User: The target is a DUF6879 domain-containing protein from Pseudonocardia.

Target sequence: MTPEDLDELYRTYEHSAFRLECRDVYAIPGEDPDFDAVLAHKPFPARTVDDDDWLANVHAQVGRGKYFGRVRLLGHPVTDYTRFQLLCYPRENIPAGEDVRILDRHWLAEGDDAWTRQDFWMFDERLVVLQHFDDEGHFLGVSQASDPAPYIAIRRRAVELSVPFDDYRLVPAPRSGVETPERAAS

Starting binder sequence: MKFKTADEAFDYLREEFKDDPEIVELIDEVKELHKKNPDKSYASKLKGYFAFSIYKRDGYWRLLYILD

This is the structural model for those sequences.
């Protein structure tokens, strides 16, 4: 299993692509111009299925009746990177057809910590690709899980605990006991 | 939050933060960008505690804001 094999799977899977997204940072400054705009406090336009290869692929696969989705584990405090994602999901990923679900880390019990720290893709509910990152967020590569069964159970639990992005409320970081972030002052 | 027009979304946000001149200036800056490209959605400008997005989806203009 190579990173190039994973890139091919985003297009060649048969009916279901699912991501568990665990880290609060994946982007390195200088590697994504839209994230760089966020860091520089500059406005940036929405990407579309007509001008972005990722969104175009999601749209194409979903248009063929396939599932494409994620559970995003949202850590606290919200980082510049996860704030960037929250701005993008409703105007980019969701319109492309991605099922974006939020699992707020405040909702997890103490026994949930270990299973919520391994990033993976699951294709067709049988092919599990683990993604590896260093402590600084540099991508180290991928490996295929030999047994998909633990990850099928993790997917079920993550989906069960999560909510659709449009139902998620991000609340400002607590100063005196606010427990759940609330998105929608919108 | 759903609006028929982008201007309604900008007006709502501007009224909500009318007492914060830095936020009002940010809102007005993004509104000017939108006027130049009225069919485009624009991401918010971050100031370390405030971000917003005004975007079109499913026939409505929508507003999301984050206040740290």
């Amino acid at each position: 299993m190579t990173p190039e094999d994973l890139d091919e799977l985003y297009r060649t899977y048969e009916h279901s692509a699912f991501r568990l997204e665990c880290r609060d940072v994946y982007a390195i400054p200088g590697e994504d111009p839209d994230f760089d705009a966020v860091l520089a406090h500059k406005p940036f336009p929405a990407r579309t299925v007509d001008d972005d290869d990722w969104l175009a692929n999601v749209h194409a696969q979903v248009g063929r009746g396939k599932y494409f989705g994620r559970v995003r584990l949202l850590g606290h405090p919200v980082t510049d990177y996860t704030r960037f994602q929250l701005l993008c999901y409703p105007r980019e990923n969701i319109p492309a057809g991605e099922d974006v679900r939020i699992l707020d880390r405040h909702w997890l019990a103490e026994g949930d910590d270990a299973w919520t720290r391994q990033d993976f893709w699951m294709f067709d509910e049988r092919l599990v690709v683990l993604q590896h990152f260093d402590d600084e967020g540099h991508f180290l590569g991928v490996s295929q899980a030999s047994d998909p069964a633990p990850y099928i159970a993790i997917r079920r639990r993550a989906v069960e605990l999560s909510v659709p992005f449009d139902d998620y409320r991000l609340v400002p970081a607590p100063r005196s006991g606010v427990e759940t972030p609330e998105r929608a002052a919108s | 939050m759903k609006f028929k027009t982008a201007d309604e979304a900008f007006d709502y946000l501007r009224e909500e933060f009318k007492d914060d001149p830095e936020i009002v200036e940010l809102i007005d800056e993004v509104k000017e960008l939108h006027k130049k490209n009225p069919d485009k959605s624009y991401a918010s400008k971050l100031k370390g505690y405030f971000a917003f997005s005004i975007y079109k989806r499913d026939g409505y203009w929508r507003l999301l804001y984050i206040l740290d």

Reply: All structures and outcomes here are computed, with each effect judged from a model's assessment of the interface and nothing measured in a lab.

User: What do Phe52Gln and Leu64Tyr do in the starting binder?

Reply: They are predicted to weaken binding, so the start remains the reference, the best design so far. Position 52, in strand 2, only grazes target Leu87 either way. In strand 3, Tyr64 trades leucine's contact with target Arg183 for Leu86 and Phe165. That hydrophobic packing looks reasonable, so the contacts don't explain the decline.

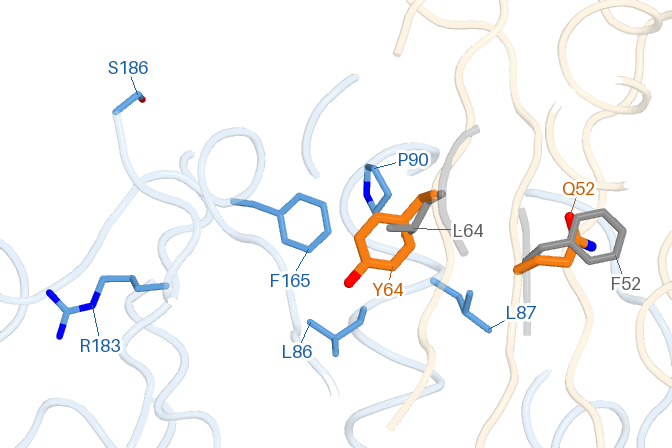
Leu64Tyr and Phe52Gln near target Leu86, Leu87, Phe165 and Arg183, with old side chains gray, new ones orange and target residues blue. Only one of the repeated predictions is pictured each time, with dashes for its possible hydrogen bonds; the text goes by what most predictions agree on, which may be fewer bonds.

User: And Phe52Val with Tyr65Thr?

Reply: Predicted affinity decreases sharply. These strand residues lose their faint contacts with target Leu87 and Arg183, the binder shifts, and its Ala51 leaves target Arg83. Since both aromatic rings hardly touch the target, they may instead support the binder's fold.

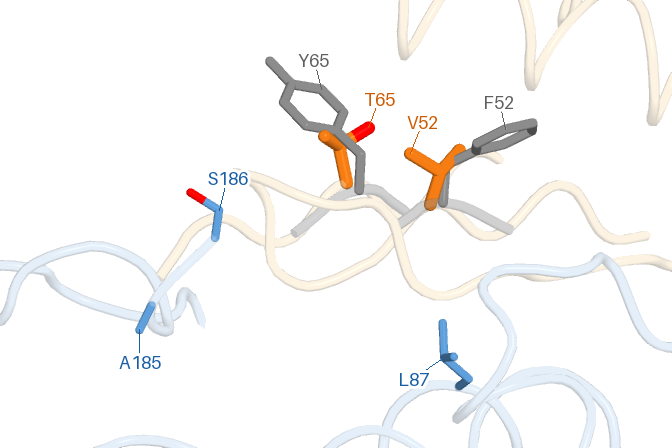
Tyr65Thr and Phe52Val with target Leu87, Ala185 and Ser186.

User: How about Leu46Thr and Arg57Lys?

Reply: This mutant is predicted to destabilize the complex greatly, and it cannot be placed reliably. In the reference, strand 1's Leu46 rests on target Val38 and Arg83, while strand 2's Arg57 hydrogen-bonds to the target's Pro90 backbone and forms a salt bridge with Asp166. Threonine offers less hydrophobic surface and lysine fewer hydrogen-bonding options, so either could matter.

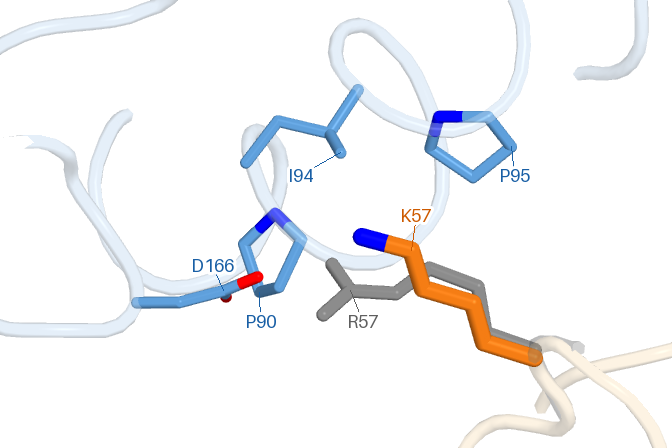
Arg57Lys laid onto the reference pose, near target Pro90, Ile94, Pro95 and Asp166.

User: What happens with Ser41Leu and Ser53Thr?

Reply: They are predicted to strengthen binding, and this mutant becomes the reference. Loop residue 41 keeps its backbone hydrogen bond to target Ala46 and, as the binder shifts, adds packing and a backbone hydrogen bond to target Arg91. In strand 2, Thr53 packs against target Leu87 and Arg91, which serine only brushed. Threonine's extra methyl group plausibly fills that gap, though the credit cannot be divided.

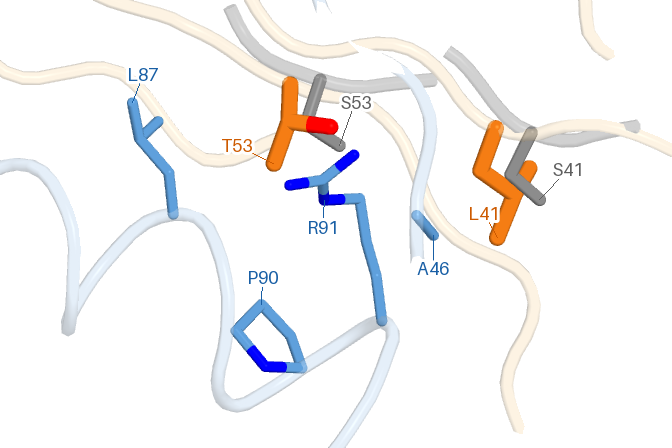
Ser41Leu and Ser53Thr beside target Ala46, Leu87, Pro90 and Arg91.

User: What about Leu41Met, Arg57Lys, Ile66Tyr and Asp68Tyr together?

Reply: Predicted affinity is much lower. Met41 retains leucine's contacts. Lys57 keeps the salt bridge to target Asp166 but loses the hydrogen bond to Pro90. In strand 3, Tyr66 meets the same target residues as isoleucine: Arg83, Leu86, Leu87 and Leu170. At the binder's C-terminus, Tyr68 replaces a salt bridge to target Arg83 with packing and a hydrogen bond. The lost polar contacts or added bulk may be responsible.

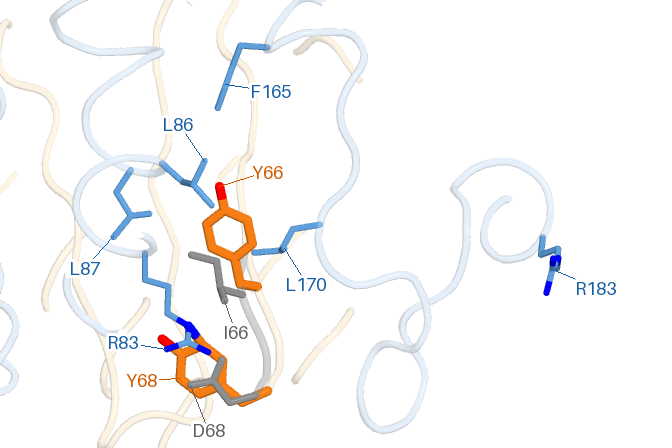
Ile66Tyr and Asp68Tyr near target Arg83, Leu86, Leu87 and Leu170.

User: And Lys45Leu alone?

Reply: Predicted affinity increases, making this the new reference. Strand 1's Lys45 forms a salt bridge with target Asp80 but also lies near the positive Arg83. Leucine keeps the packing on target Val38 and Arg83 without the charge, and binder Lys47 and Gly48 now reach Asp80. Relief from repulsion probably outweighs the lost salt bridge.

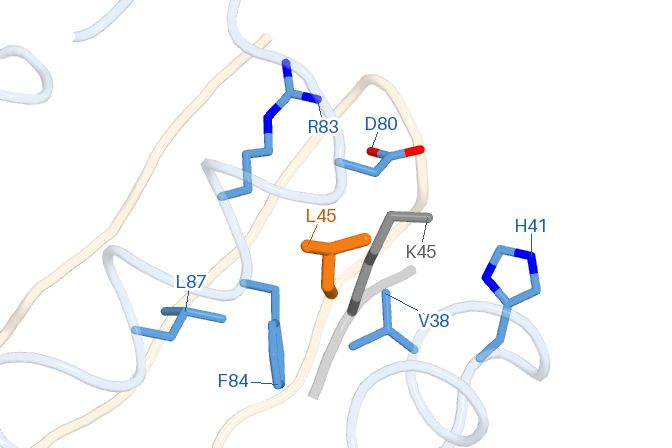
Lys45Leu among target Val38, His41, Asp80 and Arg83.

User: What does Asp20Tyr do?

Reply: Predicted affinity is essentially unchanged, and the reference stays. This binder loop position makes no lasting target contact with either side chain, which probably explains the indifference.

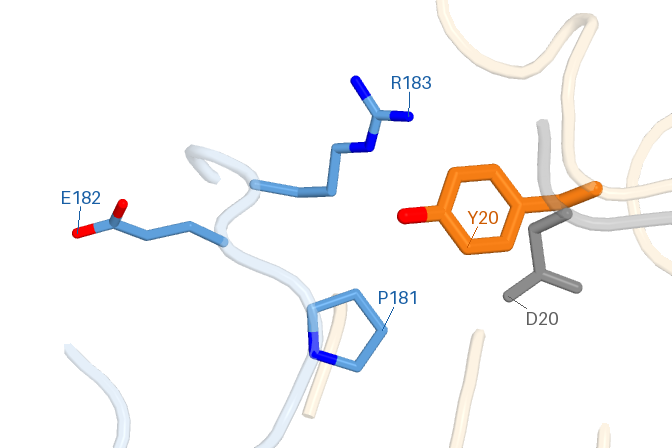
Asp20Tyr with target Pro181, Glu182 and Arg183.

User: How do Lys36Glu, Leu41Asn, Lys47Pro and Asp68Glu fare?

Reply: Together they are predicted to stabilize the complex, and all four carry forward. The pose shifts. Whereas Asp68 now only skims target Arg83, Glu68 hydrogen-bonds to target His76 and the Val78 backbone, packs on Val78, and bonds to Arg83 through its own backbone. Its extra reach may help, but is not tested alone. Asn41 preserves leucine's contacts, loop residue Pro47 keeps target His41 while giving up Leu39 and Asp80, and position 36 in helix 2 stays off the interface.

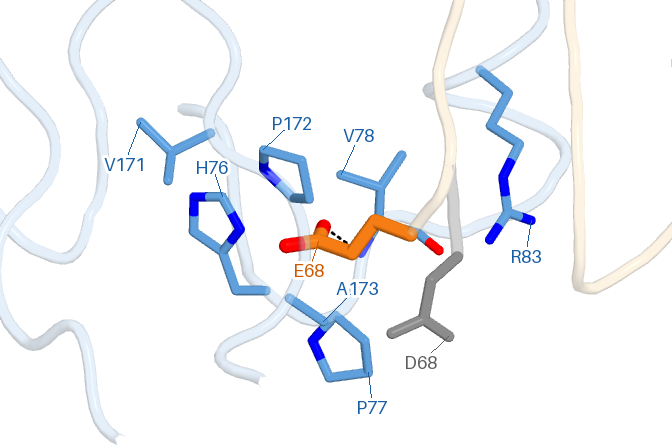
Asp68Glu beside target His76, Pro77, Val78 and Arg83.

User: What about Leu33Val, Pro47Ala, Gly48Ala and Glu68Lys?

Reply: Predicted affinity falls steeply. Lys68 loses the bonds to target His76 and Val78, and pairs with Asp80 at the price of sitting near Arg83, probably another charge conflict. In helix 2, the shorter Val33 scarcely reaches target Pro43. Both loop alanines make backbone bonds to target Arg83, but the binder moves and its Asn41 loses the bonds to target Ala46 and Arg91.

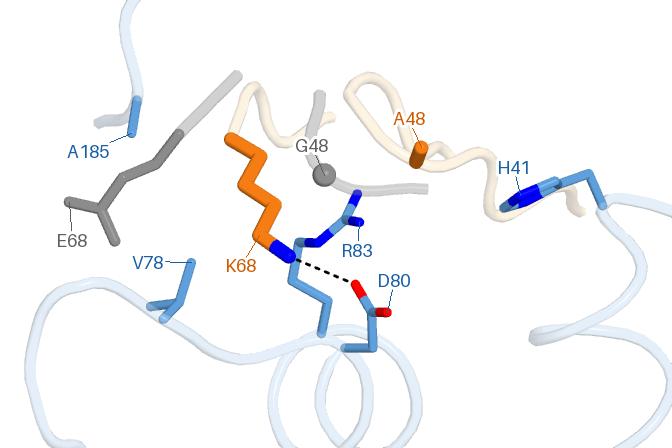
Glu68Lys and Gly48Ala near target His41, Val78, Asp80 and Arg83, with the old binder laid onto the new pose.

User: And Ala43Asn with Tyr55Ile?

Reply: They are predicted to weaken binding greatly. Ala43, in strand 1, pairs its backbone with target Phe44 and packs on Phe44 and Leu87. Asn43 gains a hydrogen bond to target Arg91 but loses that pairing and the Leu87 contact. In strand 2, Ile55 keeps target Arg91 but lacks tyrosine's contact with Pro90. The binder shifts and helix 2 partly leaves target Pro43, perhaps because asparagine crowds a tight spot.

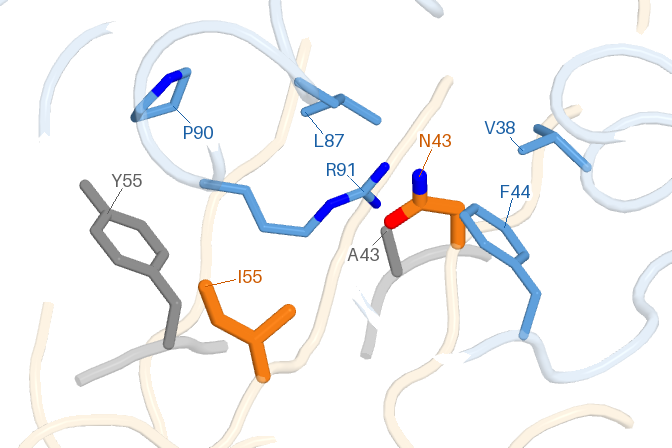
Ala43Asn and Tyr55Ile with target Val38, Phe44, Leu87, Pro90 and Arg91.

User: What comes of Tyr42Leu, Ser44Leu, Tyr55Lys and Leu67Met?

Reply: Predicted affinity is far lower, with no dependable pose. In the reference, strand 1's Tyr42 covers target Phe44 and Pro45, Ser44 touches target Pro43, and the tail's Leu67 is peripheral. Losing Tyr42's ring may hurt, as may putting a positive lysine where Tyr55 lies against target Arg91.

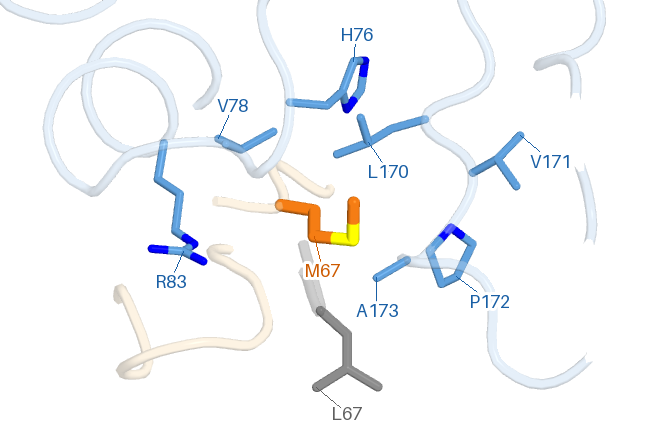
Leu67Met laid onto the reference pose, near target Leu170, Val171, Pro172 and Ala173.

User: How about Lys40Leu and Tyr42Met?

Reply: The pair is predicted to destabilize the complex substantially. Loop residue 40 loses its contact with target Pro45, and Met42 touches target Pro43 instead of Phe44 and Pro45. Binder Asn41 also loses its backbone bond to target Ala46. A flexible methionine may be a poor stand-in for a flat ring, though Leu40 could contribute.

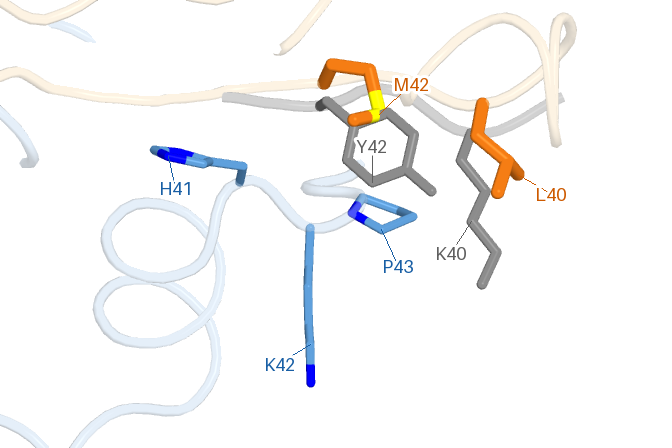
Tyr42Met and Lys40Leu near target His41, Lys42 and Pro43, with the old binder laid onto the new pose.

User: And Tyr42Ile, Tyr49Glu, Ala51Ser and Thr53Asp?

Reply: Predicted affinity drops heavily, and the binder's placement is uncertain. Besides removing Tyr42's ring, this makes strand 2 more polar. In the reference, Tyr49 only grazes target Arg83, but Ala51 and Thr53 both pack on target Leu87, whose hydrophobic side chain probably suits serine and aspartate poorly.

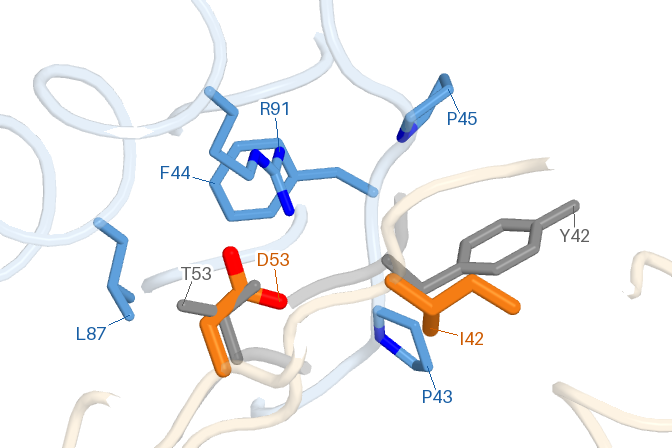
Tyr42Ile and Thr53Asp with target Phe44, Pro45, Leu87 and Arg91.

User: What do Glu29Arg and Ala43Ile do?

Reply: They are predicted to weaken binding severely, leaving no trustworthy pose. Glu29, in helix 2, packs on target Pro43 in the reference, and arginine reverses its charge. Branched isoleucine may be too large for alanine's place against target Phe44 and Leu87.

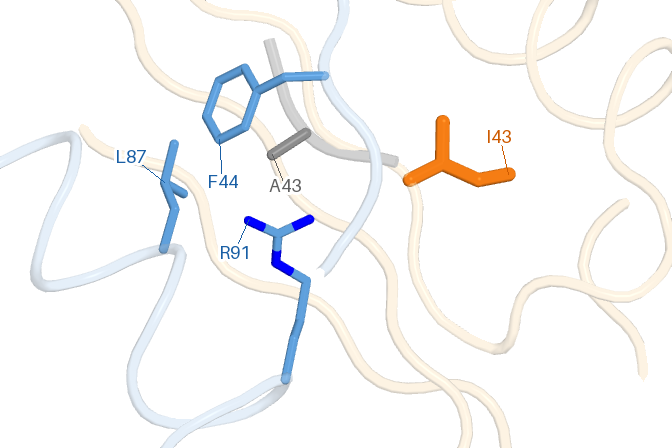
Ala43Ile laid onto the reference pose, beside target Phe44, Leu87 and Arg91.

User: And Ala43Tyr by itself?

Reply: Predicted affinity is again much lower, without a reliable pose. Here position 43 alone is responsible. Together with the asparagine and isoleucine mutants, this suggests that backbone pairing with target Phe44 leaves room for only a small side chain.

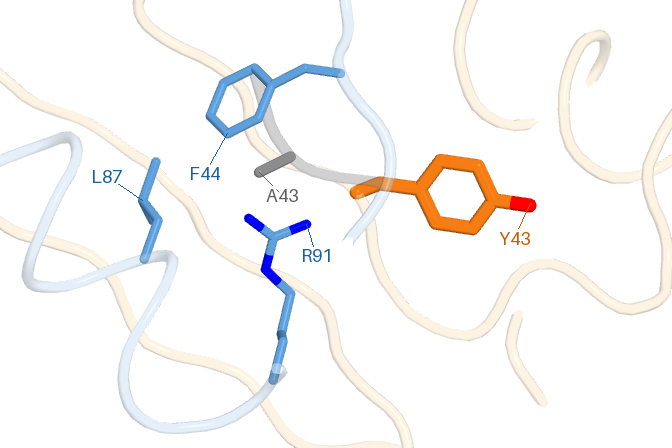
Ala43Tyr laid onto the reference pose, beside target Phe44, Leu87 and Arg91.

User: What about Pro47Asp and Glu68Asp?

Reply: Predicted affinity decreases greatly. Asp47 only brushes target His41, where proline packed. Asp68 keeps glutamate's charge but loses its hydrogen bonds and hardly touches target Val78, suggesting that length matters. The binder also shifts, pulling helix 2 off target Pro43, so the loop substitution may share the blame.

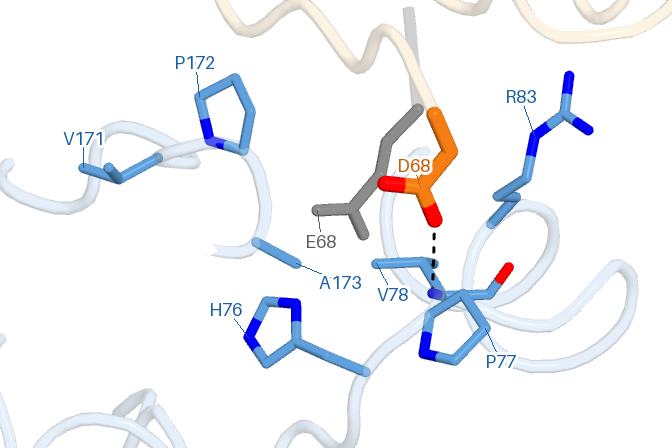
Glu68Asp near target His76, Pro77, Val78 and Arg83.

User: How do Tyr42Ala, Pro47Arg, Thr53Asn and Glu68Tyr fare?

Reply: They are predicted to destabilize the complex strongly, and no clear pose emerges. The substitutions replace the binder residues that pack on target Phe44, His41 and Leu87, along with the carboxylate reaching His76. Any of these losses could account for it.

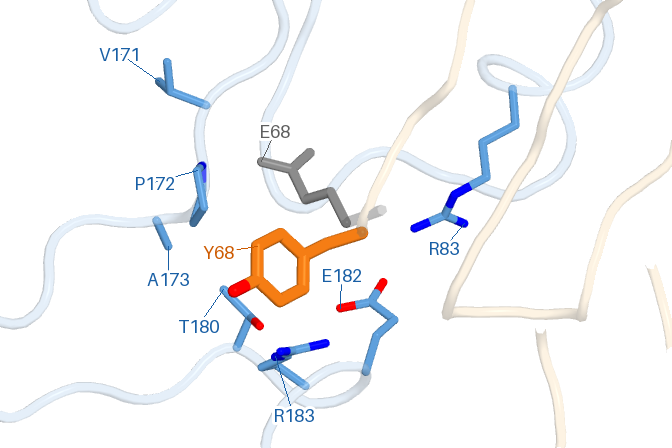
Glu68Tyr with target Arg83, Val171, Pro172 and Ala173.

User: And Leu67Val?

Reply: Predicted affinity stays about level, so the reference is kept. Leu67, in the binder's tail, just skirts target Pro172, Ala173 and Arg175, and valine makes no steady contact. Those glancing contacts seem dispensable.

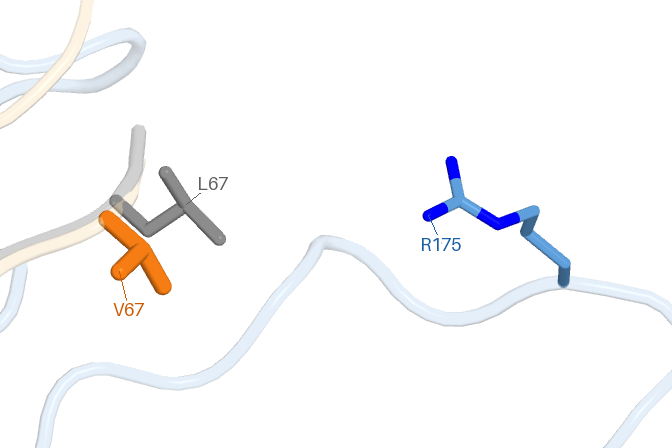
Leu67Val near target Arg175.

User: Which design is best overall, and what does this target want?

Reply: The best carries Lys36Glu, Ser41Asn, Lys45Leu, Lys47Pro, Ser53Thr and Asp68Glu. Its predicted affinity is far higher than the start's, and its interface is modelled confidently.

Final binder sequence: MKFKTADEAFDYLREEFKDDPEIVELIDEVKELHKENPDKNYASLLPGYFAFTIYKRDGYWRLLYILE

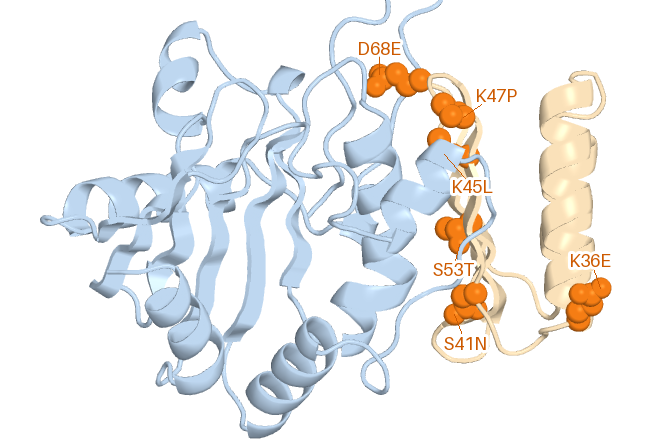
The whole final complex, with the target pale blue, the binder pale orange and side chains that differ from the start as orange spheres.

The predictions favor a binder whose residues 41 and 43 pair their backbones with target Ala46 and Phe44. That appears to need a small alanine at 43 and to suit an aromatic ring at 42, while 41 accepts leucine or asparagine. Helix 2 rests on target Pro43 alongside.

On the target's helical surface, the favored arrangement has binder Ala51 and Thr53 against Leu87, Tyr55 over Pro90 and Arg91, Arg57 bridging Pro90 and Asp166, and Ile66 on Leu86 and Leu170. Binder position 45 prefers leucine to lysine beside target Val38, and 68 seems best served by a glutamate long enough to reach target His76 and Val78.

The clearest things to avoid are bulk at binder position 43 and lysine at 45, near target Arg83. The predictions also disfavor lysine or aspartate at 68, more polar residues facing target Leu87, and removing the rings at binder positions 42, 52, 55 and 65, although those lessons rest on combined substitutions.